Client: I have two sequences, a target and a 76-residue minibinder meant to sit on it.
The target, hyaluronidase from Clostridium perfringens, possibly one domain of it: KGIDPFTNPRTVKITASSEETSGENAPASFASDGDMNTFWHSKWSSPAHEGPHHLTLELDNVYEINKVKYAPRQDSKNGRITGYKVSVSLDGENFTEVKTGTLEDNAAIKFIEFDSVDAKYVRLDVTDSVSDQANGRGKFATAAEVNVHG
The starting minibinder: RMSLPEFIEEMASSMDDDERIAFAEQFEEFREEFFSENGRPPDDSAILRFLYRFIMREDLSEEIHQLFSDYMEELQ

In silico complex, binder last:
């Protein structure tokens, strides 16, 4: 259909369960900067946070949404999300689950689609992730981009 | 092997009229800004970064996302 960049939800803030900013520059905000070469990485330097992992997007208003787009990190599969739960909220405190599932283990952009729901906050919980590191499965989470649409 | 201009044409053919207008306007703005900052037209790497940003920000069809993913995989 038609597209209007001014009517899509805008993410004004992303927060995460943890973020790496000392061993590398990978804060949660890099998952909303539109740059395929930057990413959010959960904290892996000491003391590491090996889960549970999540991101929460705060939108600039309440929107009716029906999908989350997830762009995996492009230079490594470390922390690539392969299992998820999506929840939404109007107040940032009371979240309602709208979808759970799995994602293919590849670098393609992923779509998580659900019945339309009003949201000002969207939370993506990581229920499984993969890694190119030995024994790394489930320990890390990464995202190059996360966006929502309706 | 498909060239970047050929890929852009294929991607645009999957867009509706409003999407094509927005794409053309944003692409021209990107090219002008890139030239202003760098003194040269954007190379393929810069164009691919623009395409990614446009595709991820806008609510485009899954077909367009798949075309981009396939093209990026082909380049590797």
């Amino acid at each position: 259909k038609g597209i209007d960049p001014f009517t899509n939800p805008r993410t004004v803030k992303i927060t995460a369960s943890s973020e790496e900013t000392s061993g590398e520059n990978a804060p949660a905000s890099f998952a909303s900067d539109g740059d395929m070469n930057t990413f959010w990485h959960s904290k892996w330097s000491s003391p590491a946070h090996e889960g549970p992992h999540h991101l929460t997007l705060e939108l600039d208003n309440v929107y009716e949404i029906n999908k989350v787009k997830y762009a995996p990190r492009q230079d490594s599969k470390n922390g690539r999300i392969t299992g998820y739960k999506v929840s939404v909220s109007l107040d940032g405190e009371n979240f309602t689950e709208v979808k759970t599932g799995t994602l293919e283990d590849n670098a393609a952009i992923k779509f998580i689609e659900f019945d339309s729901v009003d949201a000002k906050y969207v939370r993506l919980d990581v229920t499984d992730s993969v890694s190119d590191q030995a024994n790394g499965r489930g320990k890390f989470a990464t995202a190059a981009e996360v966006n929502v649409h309706g | 092997r498909m060239s970047l201009p050929e890929f852009i044409e294929e991607m645009a053919s999957s867009m509706d009229d409003d999407e094509r207008i927005a794409f053309a306007e944003q692409f021209e703005e990107f090219r002008e800004e890139f030239f202003s900052e760098n003194g040269r037209p954007p190379d393929d790497s810069a164009i691919l970064r623009f395409l990614y940003r446009f595709i991820m920000r806008e609510d485009l069809s899954e077909e367009i996302h798949q075309l981009f993913s396939d093209y990026m995989e082909e380049l590797q």
Where on the target does the binder sit?

Consultant: On a patch built from strands and loops. The strands supply the target's Lys67, Lys69, Ala71, Phe111, Glu113, Glu145, Asn147 and His149. The loops add Ile3 and Asn8, the stretch from Ser32 to Asn37, and Ala108 and Ile109. The binder covers this patch mainly with helices 3 and 4 and the loop between them, while helix 2 reaches Ile3. Both the structures and the effects discussed here are computed at the binding interface, not measured.

Client: Take the double mutant Q26F, S69I. Gln26 is on the binder's helix 2 and Ser69 on helix 4, and both polar side chains become hydrophobic. What happens?

Consultant: The pair is expected to hurt binding, so the parent sequence stays as it is. Gln26 has no steady contact with the target, and Ser69 only grazes the target's Ala108. Neither Phe26 nor Ile69 can be placed reliably in the model, so the contacts don't explain the loss or divide it between the two.

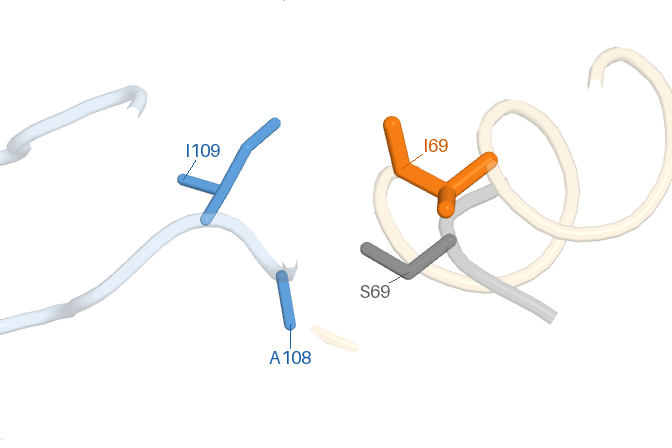
S69I on the binder, with the target's Ala108 and Ile109; the old side chain is gray, the new one orange and the target's residues blue. Each close-up shows one of several predicted models, with close polar atoms joined by dashes; the text counts only contacts that most of the models share.

Client: What about E62R, a charge reversal on the binder's helix 4?

Consultant: This mutation is predicted to boost binding, and it is carried into the parent sequence. Glu62 packs against the target's Phe111 but lies near the target's Glu113, which has the same negative charge. Arg62 keeps the Phe111 packing and forms a salt bridge with Glu113. Replacing a repulsion with an attraction is the likely reason.

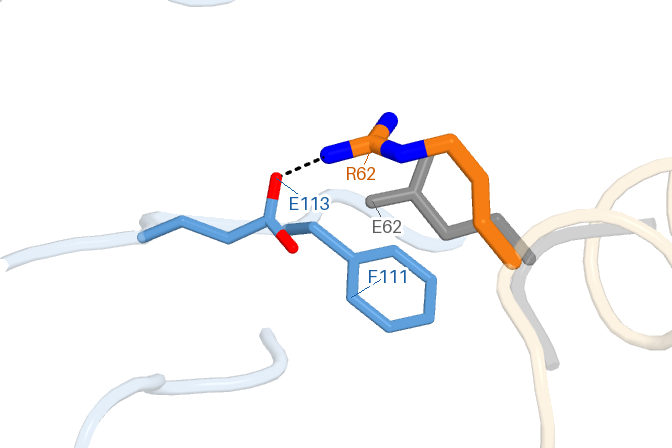
E62R on the binder, beside the target's Phe111 and Glu113.

Client: Arg57 sits near the end of the binder's helix 3. How does R57H do?

Consultant: It underperforms in silico, and Arg57 stays. The arginine lies near the target's Arg10, a like charge, and its backbone hydrogen-bonds to the target's Asn8. His57 keeps that backbone bond. The neighbours suffer, though: the binder's Glu58 loses a hydrogen bond to Asn8, and Asp59 loses its backbone pairing with the target's Gly2. Those losses may outweigh any relief from the like charge.

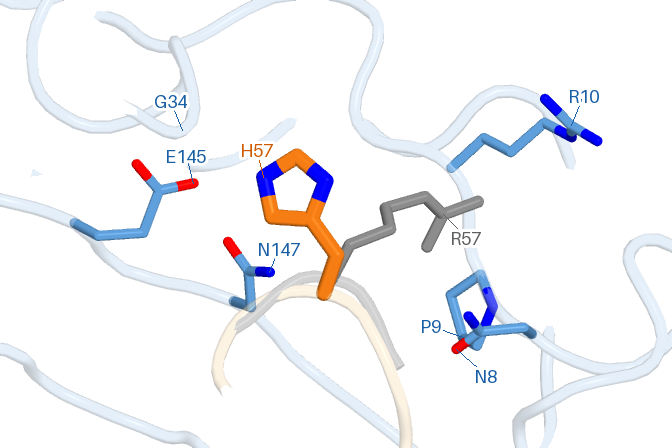
R57H on the binder, near the target's Asn8, Arg10 and Gly34.

Client: Consider Y52I with H65V. Tyr52 is on helix 3 and His65 on helix 4, and both become branched aliphatic residues.

Consultant: A large predicted loss; neither mutation is kept. Tyr52 packs across the target's Gly34, Asp35, Met36 and Ala71, whereas Ile52 reaches only Met36. Val65 still packs on the target's Ile109 and Phe111 but gives up His65's hydrogen bond to Lys69. The smaller, non-aromatic residue at 52 probably covers too little surface, though the pair can't show how much each mutation costs.

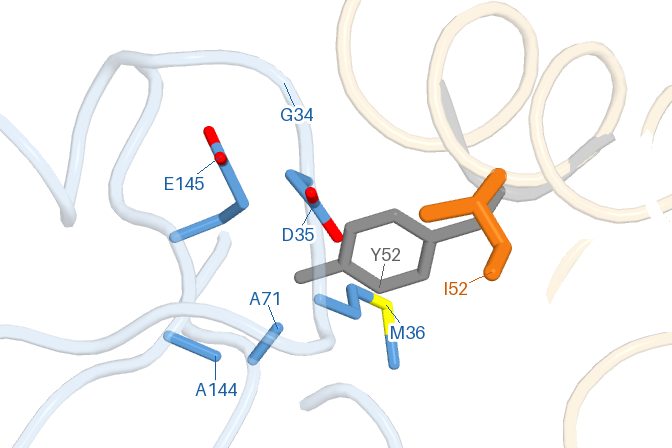
Y52I on the binder, facing the target's Gly34, Asp35, Met36 and Ala71.

Client: Now two tyrosines at once: M56Y on helix 3 and D59Y in the loop that follows.

Consultant: Binding is predicted to diminish sharply, so Met56 and Asp59 remain. Met56 packs on the target's Lys69, Ala71, Ile109 and Glu145, and Asp59 forms a salt bridge with the target's Lys67. The model settles on no dependable position for either tyrosine. An uncharged tyrosine can't replace the salt bridge, which may be part of the problem, but the two effects aren't separated.

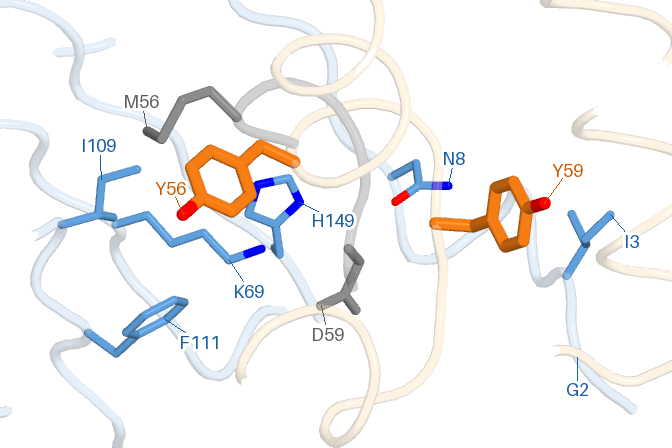
M56Y and D59Y on the binder, among the target's Lys69, Ile109 and His149.

Client: R49N shortens a long, charged side chain on the binder's helix 3. Does that matter?

Consultant: It outperforms the parent sequence in silico and becomes part of it. Arg49 makes only light contact with the target's Met36 and Asn37. Asn49 packs on Asp35 and Met36, and its side chain hydrogen-bonds to Asp35 and to the backbone of Met36. A compact polar side chain seems to suit this polar loop. The binder's Arg57 also gains a hydrogen bond to the backbone of the target's Asp33.

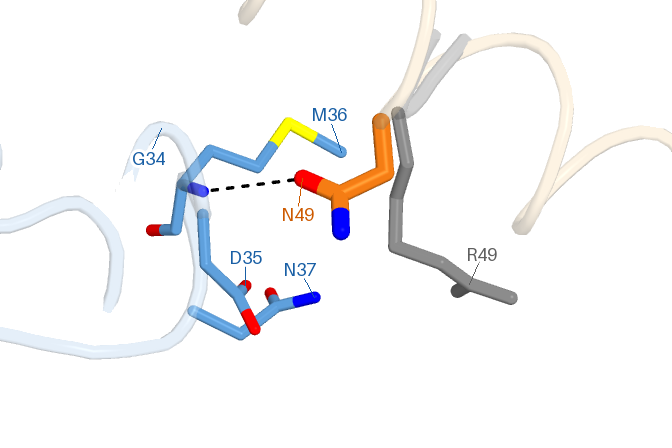
R49N on the binder, with the target's Asp35, Met36 and Asn37.

Client: Suppose A22N on helix 2 is combined with R62Y on helix 4.

Consultant: Predicted binding is essentially unchanged, and the parent sequence keeps Ala22 and Arg62. Asn22 packs on the target's Ile3, as Ala22 does. Tyr62 holds the packing on Phe111 but loses the salt bridge with Glu113. Perhaps the aromatic ring makes up for the missing charge, or perhaps A22N offsets it; the pair doesn't say.

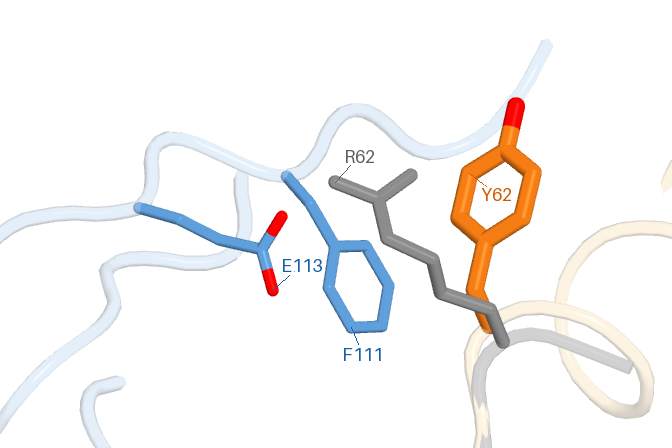
R62Y on the binder, beside the target's Phe111 and Glu113.

Client: And I55D, which puts a negative charge on helix 3?

Consultant: It is expected to hurt binding badly, and Ile55 stays. This residue's backbone hydrogen-bonds to the target's Lys69. With Asp55, that bond is gone and the residue has no well-defined placement. A charge is probably a poor substitute for a hydrophobic side chain here, even with a lysine nearby.

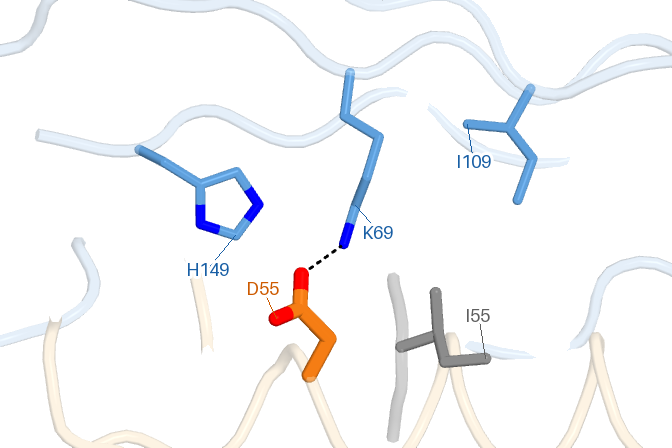
I55D on the binder, near the target's Lys69, Ile109 and His149.

Client: On helix 2, E19L removes a charge while A22E adds one. What does the model make of the swap?

Consultant: It gives a large predicted loss, and both mutations are dropped. The contacts offer little explanation. Leu19 packs on the target's Ile3, which Glu19 only brushes, and Glu22 packs on Ile3 just as Ala22 does. The one recorded loss is elsewhere: the binder's Arg57 no longer hydrogen-bonds to the backbone of Asp33. Which mutation does the damage is unknown.

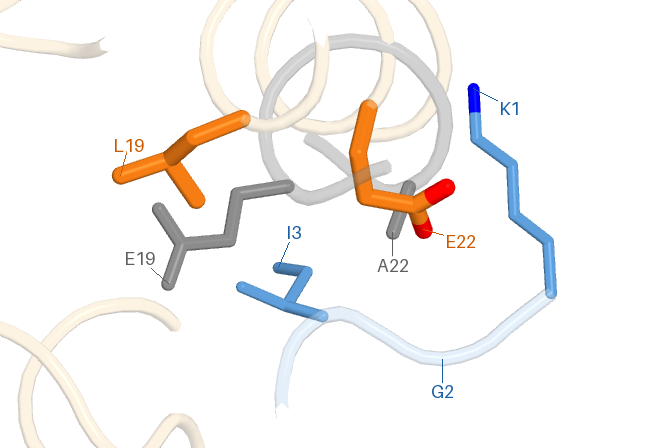
E19L and A22E on the binder, around the target's Gly2 and Ile3.

Client: Y52F and R57F place two phenylalanines on helix 3. How does this mutant fare?

Consultant: Together they are predicted to boost binding, and both enter the parent sequence. Phe52 keeps all of Tyr52's packing, on the target's Gly34, Asp35, Met36, Ala71 and Glu145. Phe57 gives up Arg57's side-chain hydrogen bonds to the backbones of Ser32 and Asp33, but packs on Gly34 and keeps the backbone bond to Asn8. The ring at 52 appears to matter more than its hydroxyl, although the gain can't be assigned to either mutation.

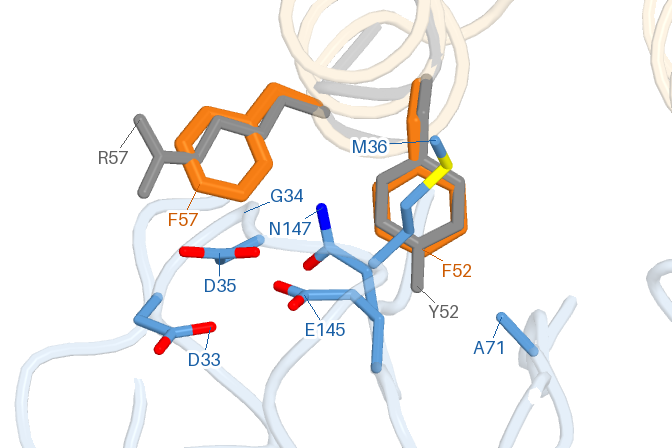
Y52F and R57F on the binder, against the target's Gly34, Met36, Ala71 and Glu145.

Client: From that parent, F52L and F68I replace two aromatic rings with aliphatic side chains, on helices 3 and 4.

Consultant: This mutant underperforms by a wide margin in silico, and both phenylalanines stay. The binder shifts on the target. Leu52 packs on Met36 and Ile109 only, Ile68 loses Phe68's light touch on the same two residues, and Asn49 loses its contacts with Asp35 and the backbone of Met36. New contacts from the binder's Arg53 and Phe57 don't compensate. Losing aromatic surface is a plausible cause, with the shares of the two mutations unresolved.

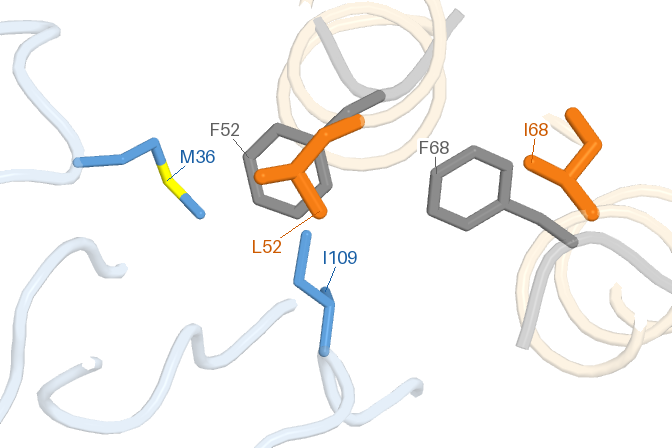
F52L and F68I on the binder, near the target's Met36 and Ile109, with the old binder laid onto the new pose.

Client: What if Asp59, in the loop, becomes histidine: D59H?

Consultant: A large predicted loss, so Asp59 is retained. Asp59 pairs with the target's Gly2 through its backbone, packs on Gly2 and His149, and forms the salt bridge with Lys67. His59 still packs on His149 and hydrogen-bonds to Lys67, and it adds bonds to Asn8 and the backbone of Gly150. More hydrogen bonds, then, but a worse result. The missing negative charge opposite Lys67 is the likeliest explanation.

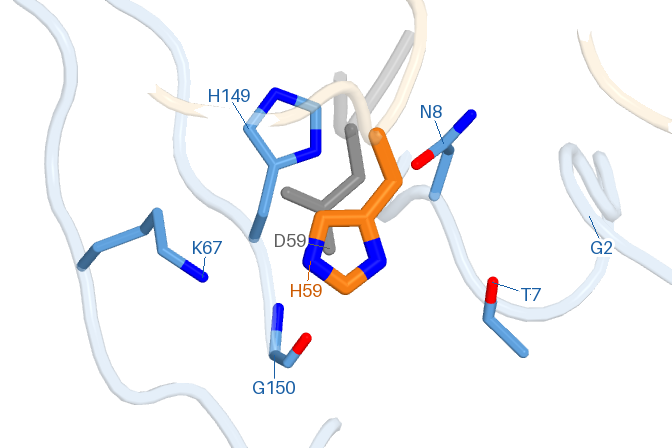
D59H on the binder, with the target's Gly2, Lys67, His149 and Gly150.

Client: Try I55A with F57R, which trims one helix 3 side chain and returns arginine to position 57.

Consultant: The combination is expected to hurt binding severely, and neither mutation is adopted. Ala55 keeps the backbone bond to Lys69 but loses Ile55's packing on the target's Ile109. Arg57 exchanges packing on Gly34 for a hydrogen bond to the backbone of Asp33. Lost hydrophobic contact may well be the cause, but the mutant doesn't show at which position.

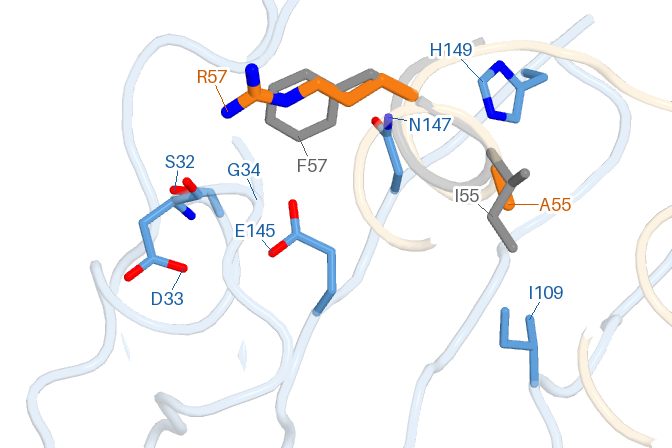
I55A and F57R on the binder, around the target's Asp33, Gly34 and Ile109.

Client: N49L and R53Q also fall on helix 3. What do they do?

Consultant: They are predicted to diminish binding greatly, so Asn49 and Arg53 remain. Leu49 packs on Met36 but can't make Asn49's side-chain hydrogen bonds to Asp35 and the backbone of Met36. Gln53 packs on the target's Gly34, as Arg53 does. The lost polar contacts at 49 look like the more visible cost, though R53Q isn't cleared.

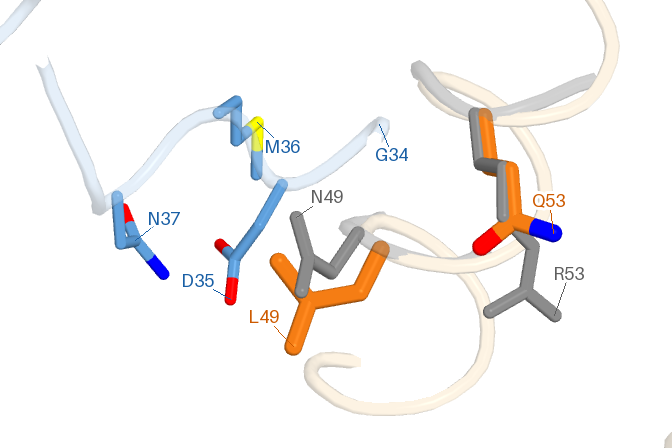
N49L and R53Q on the binder, facing the target's Gly34, Asp35 and Met36.

Client: On helix 4, H65T and S69N exchange polar residues for other polar residues. Does anything change?

Consultant: Yes, there is a predicted gain, and both mutations join the parent sequence. Thr65 still packs on Ile109 and Phe111 but loses His65's hydrogen bond to Lys69. Asn69 packs on Ala108 and Ile109, keeping Ser69's side-chain bond to the backbone of Ile109. The binder's Phe52 and Phe68 now pack on Ile109 too. Better packing around Ile109 could explain the gain, which belongs to the pair.

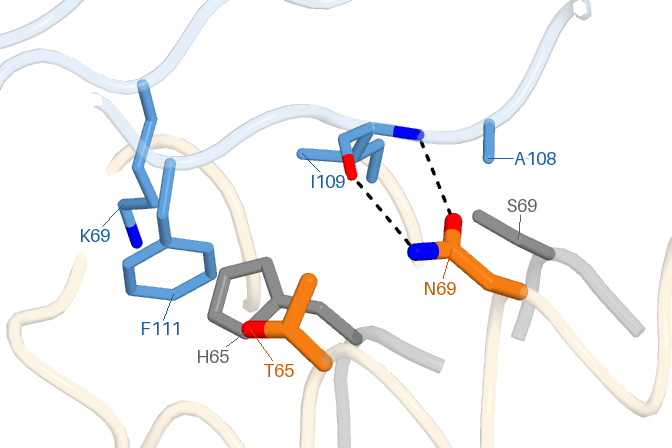
H65T and S69N on the binder, with the target's Ala108, Ile109 and Phe111.

Client: And N49D with T65I, one on helix 3 and one on helix 4?

Consultant: This mutant underperforms the parent sequence in silico, so Asn49 and Thr65 stay. Asp49 hydrogen-bonds to the target's Asn37 but loses the bonds to Asp35 and the backbone of Met36. Ile65 packs on Ile109 and Phe111, just as Thr65 does. Placing a negative charge near Asp35 is the likelier fault, though T65I may contribute.

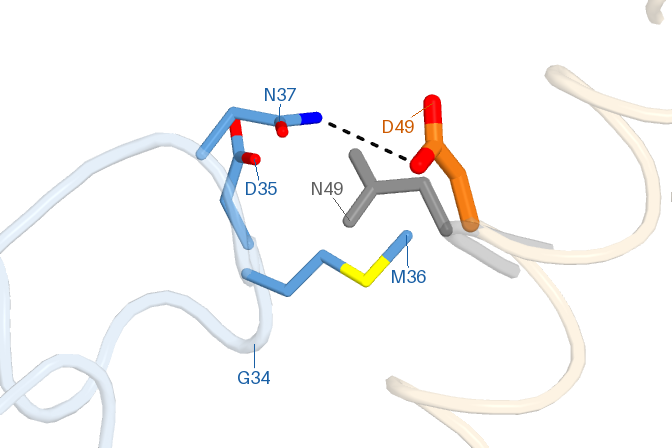
N49D on the binder, near the target's Asp35, Met36 and Asn37.

Client: Which sequence comes out best overall?

Consultant: The parent sequence as it now stands, carrying R49N, Y52F, R57F, E62R, H65T and S69N. It is predicted to bind far better than the starting design.
The best design: RMSLPEFIEEMASSMDDDERIAFAEQFEEFREEFFSENGRPPDDSAILNFLFRFIMFEDLSREITQLFNDYMEELQ

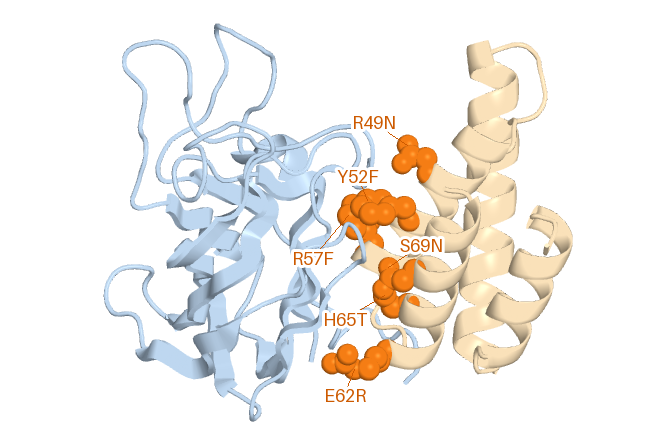
The whole final complex, with the target pale blue, the binder pale orange and the side chains that differ from the start shown as orange spheres.

Client: So what does this target want from a binder?

Consultant: The predictions favor an aromatic residue at 52, lying over Gly34, Met36 and Ala71; isoleucine and leucine both do poorly there, each tested alongside another mutation. They favor asparagine at 49 to hydrogen-bond with the Asp35 loop, over arginine and, in paired tests, leucine or aspartate. Position 59 calls for aspartate opposite Lys67, since histidine alone is costly. Position 55 calls for a hydrophobic residue, and a charge there is to be avoided.

Other preferences are softer. At 62, arginine beats glutamate beside Glu113, but tyrosine paired with A22N does about as well, so packing on Phe111 may count as much as charge. Phenylalanine at 57, and threonine at 65 with asparagine at 69, are supported only as parts of pairs. Methionine at 56 is best left alone, as is helix 2 near Ile3, where the contacts don't explain the predicted loss.